# Residue replacements in a minibinder against a bacterial cupin

The target is a bacterial cupin type-2 domain-containing protein.

Target sequence: MPDDSANALRGGATPRPLGTPFNLSEVVVGLQRDGNACLFPNAPGPPVRIAGLTVGAPLMTRPAPHAGEMHPDGDELLFVVSGRVAVLLEEPGSHRALELRPGQALVVPRGVWHRVLPKEPSQLVHITPGPGGEHRPLPGAA

Starting binder sequence: MKSFEDMTPDELKEFFAEAFERLKANGIELRDPKSIDDYDFSNPYDVDIAAAMVQSGLYALAKKNR

Co-folded model of the target and the binder:
């Protein structure tokens, strides 16, 4: 695990061994372009960014404190494990709200501003391209 | 303007109905399958979704005016 071994050591913890089960709500998995996996704690703060894909499955009871996100490096896959979510897609000429139920998935196209909003307590898997990514502020946030 | 936490469900409904109509009058099409009457403004999840629709519309309006 090239980039992540140094980060794990700086965090004061030995990297979690591969082949050991974990809850995806507690860990973000980095799938590097070379196919190697690395594990990061799912902690408050800036999102984990790698040249590759990040995979997480947070438990969601409130919208994230931003007015949307956009991923310039590729398409994002969203998949609902439990609950229900609304996904707001801001495509050219069309702003659509879509409901995803357990077992359903959505590919968010590269460059499309979107927002995921729980309709009830939910768990959603995201497979997110990096290393880029943007958030935008809530209007009138002061 | 009151924050949403300080508004009754009836006040929230009036606020969002006006906001949706104002965005539509400015050419911002929001394709929410839920009509304003189908929102439950006593449900904080529905308030969050209505707010997100308006916020998305405001960003689209700002882009259109630039």

All structures and effects on binding described here are computed predictions, not measurements.

## The second helix and the strand

Round 1 makes the replacement A52P in the binder's second helix, and the prediction is a large regression from the starting design. Binder Ala52 rests against target Arg115 and Leu117, whereas the proline variant cannot be placed reliably on the target. Proline lacks the backbone NH that a helix uses for hydrogen bonding, so it probably distorts the helix where it meets the target. The starting design remains the parent sequence, the best design so far and the basis for the next round.

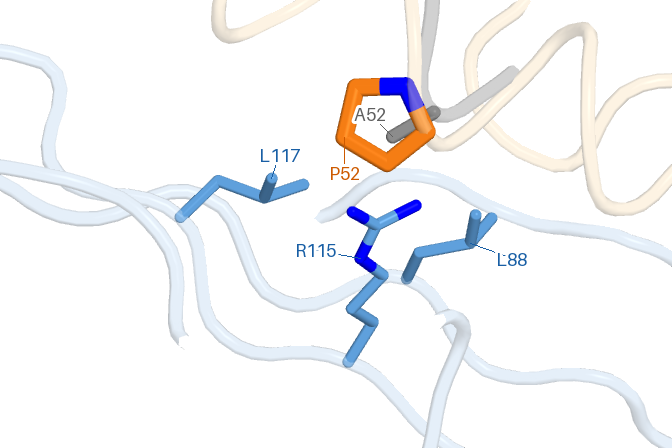
A52P, laid onto the parent's pose beside target Leu88, Arg115 and Leu117, with the old side chain in gray, the new one in orange and target residues in blue. These views use one predicted model apiece and draw its polar contacts as dashes; the discussion ignores those that don't recur across predictions.

If E29I, R31K, D48E and A60Q are made together, as in round 2, predicted binding is comparable to that of the parent sequence. In the binder's strand, Ile29 gains backbone hydrogen bonds with target Gly93 and His95, and Lys31 adds a salt bridge to target Glu91. In the helix, binder Gln60 hydrogen bonds to target Gly93, Ser94 and His95. However, binder Glu48 lacks the salt bridge that aspartate makes with target Arg62, and binder Ser56 loses its hydrogen bond to target His95. Gains and losses may cancel, and none of these replacements is kept.

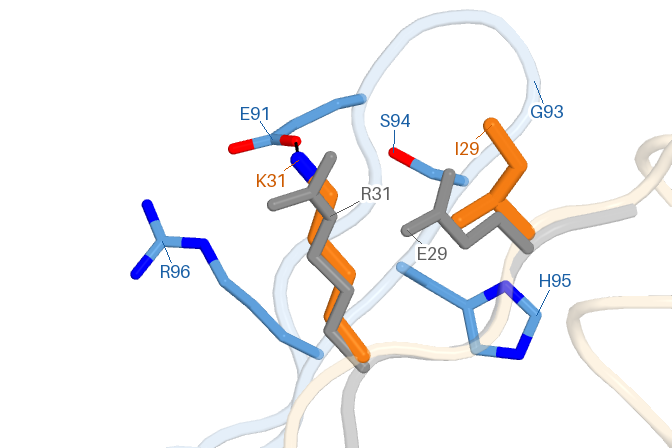
R31K and E29I beside target Glu91, Gly93, Ser94, His95 and Arg96.

The R31L variant of round 3 is expected to leave the binder about as able to bind the target as before. Leucine lies against target Ser94 and Arg96 and preserves the backbone hydrogen bond with target His95. That bond needs no particular side chain, which may explain the tolerance. The parent sequence keeps Arg31.

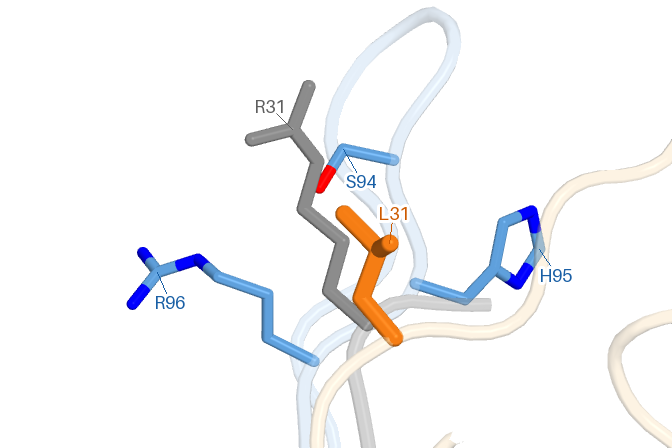
R31L with target Ser94, His95 and Arg96.

## Around target Leu88 and His95

Round 4 combines F15Y, P33L, M53F and A60S, and the binder's predicted grip on the target tightens. Binder Phe53 keeps the contact that methionine makes with target Leu88 and also reaches His95. That histidine gains a hydrogen bond with binder Ser60 and a backbone bond with binder Glu29, while losing its bond with binder Ser56. Binder Tyr15, in the first helix, and Leu33, in a loop, make no lasting contact with the target. Fuller engagement of target His95 is a plausible cause, although no single replacement can be credited. All four enter the parent sequence.

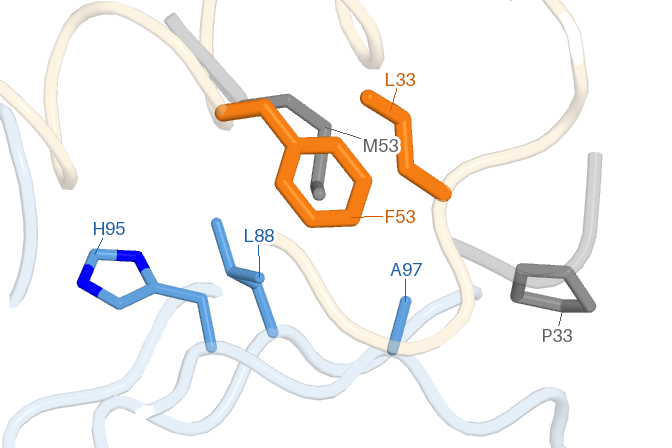
M53F and P33L with target Leu88, His95 and Ala97.

For D48A with F53H, in round 5, the computed result is a steep regression, with no dependable binding arrangement. In the parent sequence, binder Asp48 forms a salt bridge with target Arg62 and touches Pro63, while binder Phe53 covers target Leu88 and His95. Alanine removes the charge, and histidine brings a polar ring to a partly hydrophobic patch. Either could be responsible, and both are discarded.

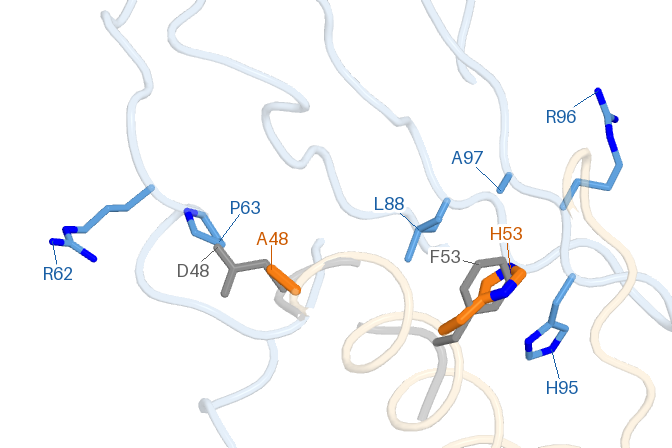
F53H and D48A with target Arg62, Pro63, Leu88 and His95 to Ala97.

## The strand region and the later turns of the second helix

If L30Q, R31H, D32Q and Y59E are introduced, as in round 6, binding is predicted to be far poorer. In the parent sequence, binder Leu30 grazes target His95, binder Arg31 pairs with the backbone of that histidine, and binder Asp32 touches target Ala97. Binder Tyr59 nestles among target Ala67, Arg136 and Pro139 and hydrogen bonds to the backbone of Pro137. Losing this ring may be costly, but the variant's placement is too uncertain to show which contacts fail. The parent sequence stands.

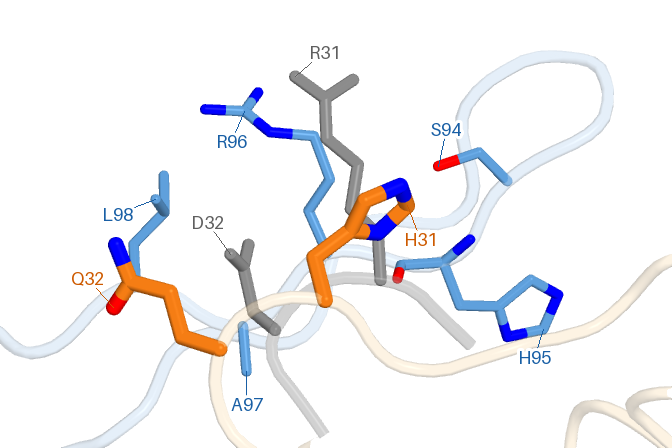
R31H and D32Q, superimposed on the parent's pose beside target Ser94 to Leu98.

The round 7 variant, I28K with Y59I, is expected to be less able to bind. Binder Ile59 still touches target Arg136 and Pro139, but it no longer reaches Ala67 and has no hydroxyl to offer Pro137. At binder loop position 28, a glancing contact with target His95 disappears. Binder Phe53 also parts from target His95, and binder Ser56 no longer lies against target Glu90. The shorter side chain at 59 is a likely contributor, though the lysine may share the blame. Neither is retained.

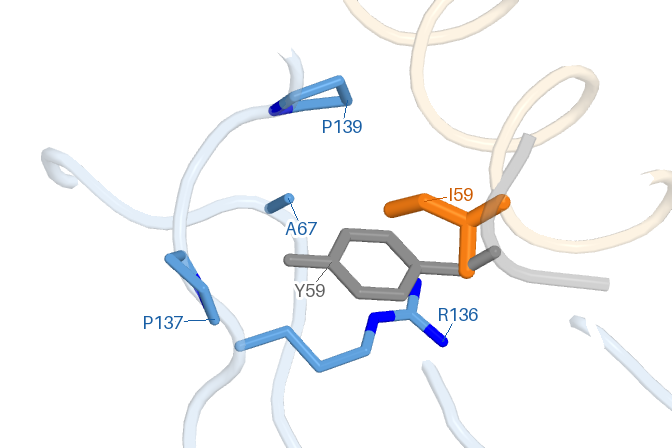
Y59I with target Ala67, Arg136, Pro137 and Pro139.

With S56F alone, in round 8, the modelled grip loosens. Binder Ser56 hydrogen bonds to target Glu90, whereas phenylalanine spreads across target Leu88, Leu89, Glu90, His95, Trp113 and His114. Binder Lys63 gains a salt bridge with target Glu90 but approaches the like-charged Arg136. Meanwhile, binder Ile49 loses target Leu117, and binder Tyr59 loses target Pro139. The bulky ring seems to gain its contacts by unseating other parts of the helix, and serine stays.

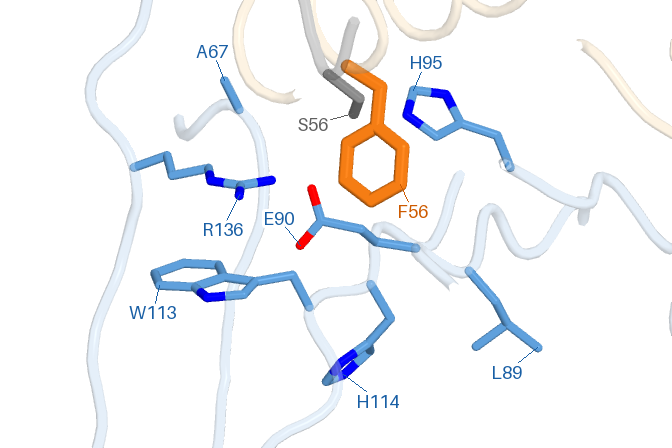
S56F among target Ala67, Leu89, Glu90, His95, Trp113, His114 and Arg136.

Round 9 tests S56H, for which the prediction is a large step down from the parent sequence. The new histidine hydrogen bonds to target His95 and the backbone of Ala67, and presses against target Leu88 and Arg115. However, binder Glu29 and Arg31 both lose their backbone bonds with target His95. As with phenylalanine, a large residue at 56 appears to disturb contacts elsewhere, this time the strand pairing. The replacement is dropped.

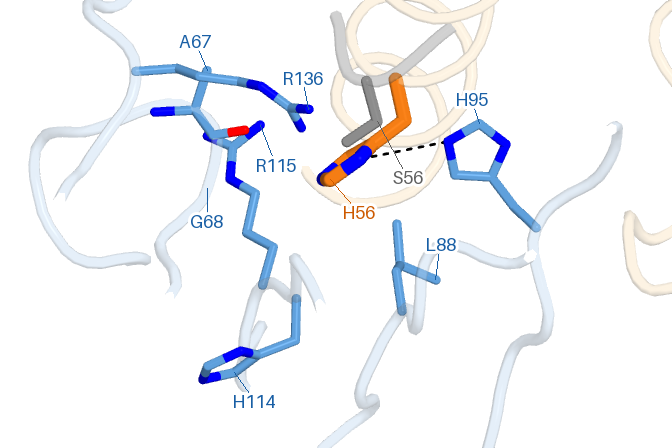
S56H among target Ala67, Gly68, Leu88, His95, His114, Arg115 and Arg136.

## Along the binding face of the second helix

If E29R, R31Q, Y45R and A52S are combined, as in round 10, binding is expected to be much poorer, and no trustworthy complex emerges. In the parent sequence, binder Tyr45 lies across target Pro118, Lys119 and Glu120, and binder Ala52 fits against target Arg115 and Leu117. Binder Glu29 and Arg31 both pair with the backbone of target His95. Losing the aromatic surface at 45 could matter, but its effect cannot be separated from the others here. Nothing is carried forward.

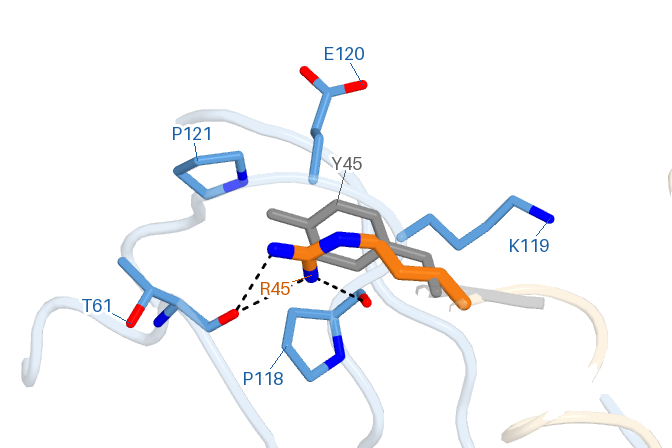
Y45R with target Thr61 and Pro118 to Pro121.

The Y59L variant of round 11 is predicted to leave the binder far less able to bind. Of the tyrosine's target partners, leucine keeps only Arg136, giving up Ala67, Pro139 and the hydrogen bond to Pro137. Binder Ile49 also loses target Leu117, and binder Ser56 trades its packing against target Glu90 for a hydrogen bond to His95. This isolated change suggests that hydrophobicity alone is insufficient at 59, where the tyrosine's reach and hydroxyl both seem useful. Tyr59 remains.

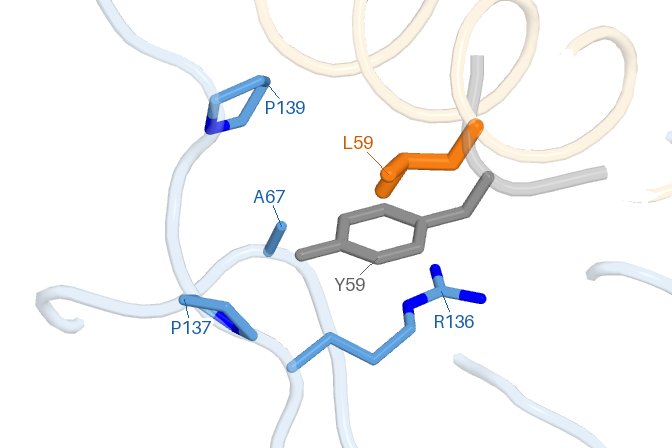
Y59L with target Ala67, Arg136, Pro137 and Pro139.

Round 12 brings together D10E, F53I, Q55E and K63E, and the computed grip neither tightens nor loosens appreciably. Binder Glu55 turns a hydrogen bond with target Arg115 into a salt bridge, while binder Ile53 keeps target Leu88 but loses His95. Binder Ile49 shifts from target Leu117 to Ala86, and binder positions 10 and 63 have no persistent partner before or after. The new charge pair may offset the lost ring, or each may matter little. The parent sequence is unchanged.

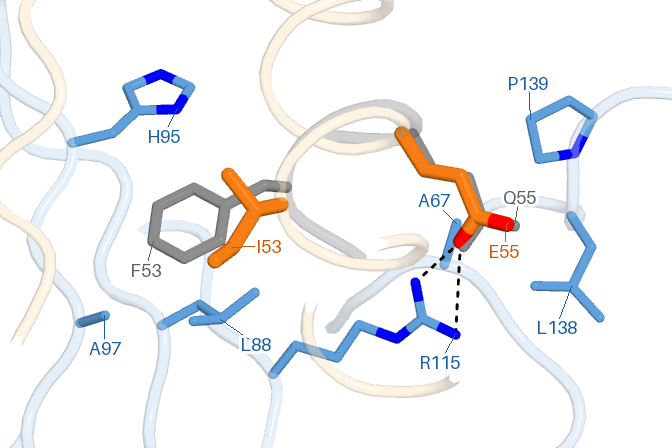
Q55E and F53I with target residues including Leu88, His95, Arg115 and Pro139.

## The loops flanking the strand, and helix positions 45 to 56

For D32G, in round 13, the prediction is an improvement on the parent sequence. Binder Asp32, in the loop just after the strand, leans on target Ala97, whereas glycine only brushes it. This reduced contact does not explain the gain. Glycine's backbone freedom might let the neighboring strand settle more comfortably, but that is conjecture. D32G joins the parent sequence.

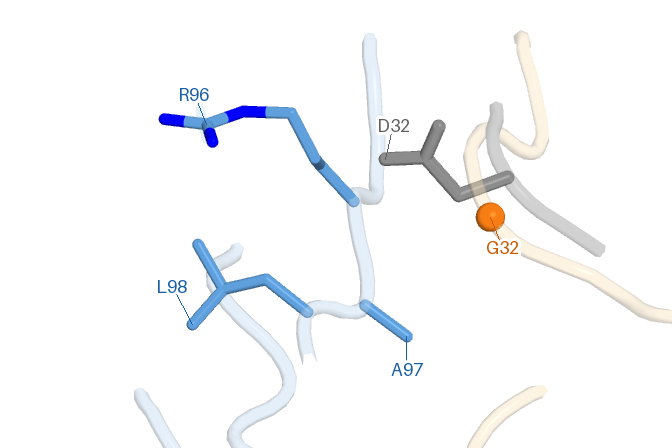
D32G beside target Arg96, Ala97 and Leu98.

If Y45D is made, as in round 14, predicted binding is far poorer, and the binder finds no well-defined position on the target. The replacement removes the ring that covers target Pro118, Lys119 and Glu120. Aspartate is probably too short and polar to substitute, and target Glu120 may repel it. Together with the arginine variant of round 10, this suggests that the site favors aromatic packing over charge of either sign. Tyr45 is kept.

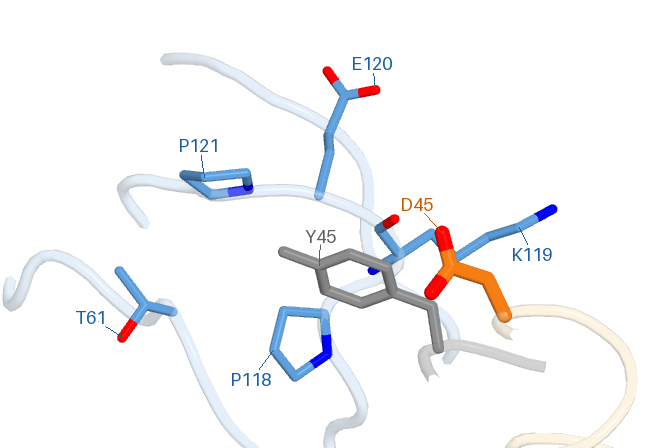
Y45D with target Thr61 and Pro118 to Pro121.

The round 15 variant, carrying I28H, R31Y, Y45K and D48S, is expected to be much less able to bind, and its docking is unresolved. In the parent sequence, binder Ile28 touches target His95, and binder Arg31 pairs with the backbone of target His95 and Ala97. Besides altering these residues, the variant removes both the binder's Tyr45 ring and its salt bridge to target Arg62. Round 14 makes position 45 a reasonable suspect without clearing the others. All four replacements are set aside.

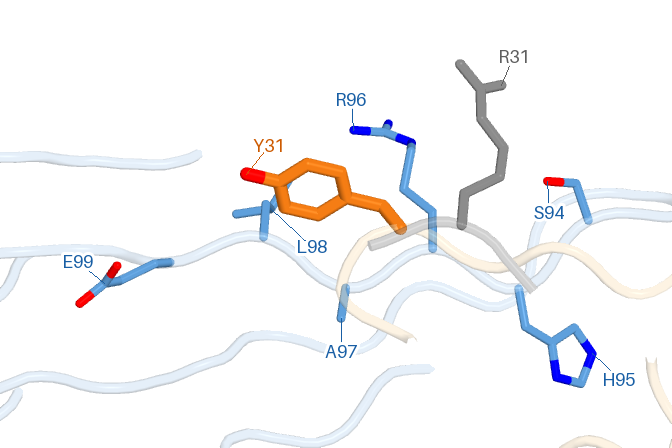
R31Y, overlaid on the parent's pose beside target Ser94 to Glu99.

With L23I and S56A, in round 16, the predicted grip tightens. Binder position 23, in the first helix, makes no sustained target contact with either side chain. Binder Ala56 still sits against target Glu90, although the serine's hydrogen bond is gone. Given the phenylalanine and histidine results, small size may matter more at 56 than hydrogen bonding, but an indirect contribution from Ile23 cannot be excluded. Both replacements are carried forward.

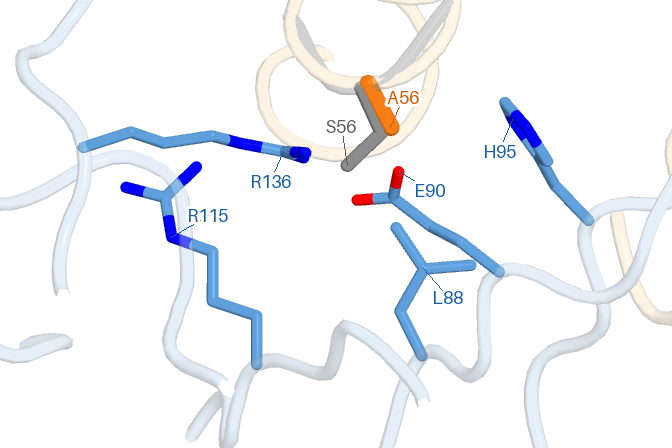
S56A with target Leu88, Glu90, His95, Arg115 and Arg136.

## The whole interface

The round 16 design is the best overall, carrying F15Y, L23I, D32G, P33L, M53F, S56A and A60S. It is predicted to bind far better than the starting design, and its interface is modelled with confidence.

Final binder sequence: MKSFEDMTPDELKEYFAEAFERIKANGIELRGLKSIDDYDFSNPYDVDIAAAFVQAGLYSLAKKNR

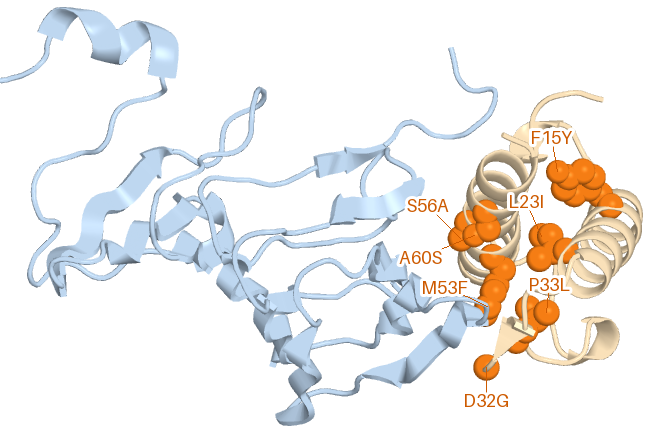
The final complex, with the target in pale blue, the binder in pale orange and side chains that differ from the start as orange spheres.

The predictions favor a binder that sets a helix against the target and pairs a short strand with the backbone of target Gly93, His95 and Ala97. The pairing runs through binder positions 29 and 31 and tolerates some side-chain variation, including leucine or lysine at 31. Just beyond the strand, glycine is preferred to aspartate at 32.

On the helix, the predictions favor a tyrosine at each end of the binding face: binder Tyr45 over target Pro118 to Glu120, and binder Tyr59 beside target Arg136 to Pro139. Between them, the best design has Asp48 paired with target Arg62, Ile49 and Ala52 against target Leu117, and a hydrophobic residue at 53 on target Leu88. Glutamine or glutamate at 55 can engage target Arg115, a small residue at 56 fits beside target Glu90, and serine at 60 hydrogen bonds to target His95. Support for the choices at 48, 53, 55 and 60 comes only from combined replacements, and position 49 is untested.

The predictions disfavor proline at 52, charged residues at 45, aliphatic or acidic residues at 59, and bulky rings at 56, where added local contacts come with losses elsewhere in the interface.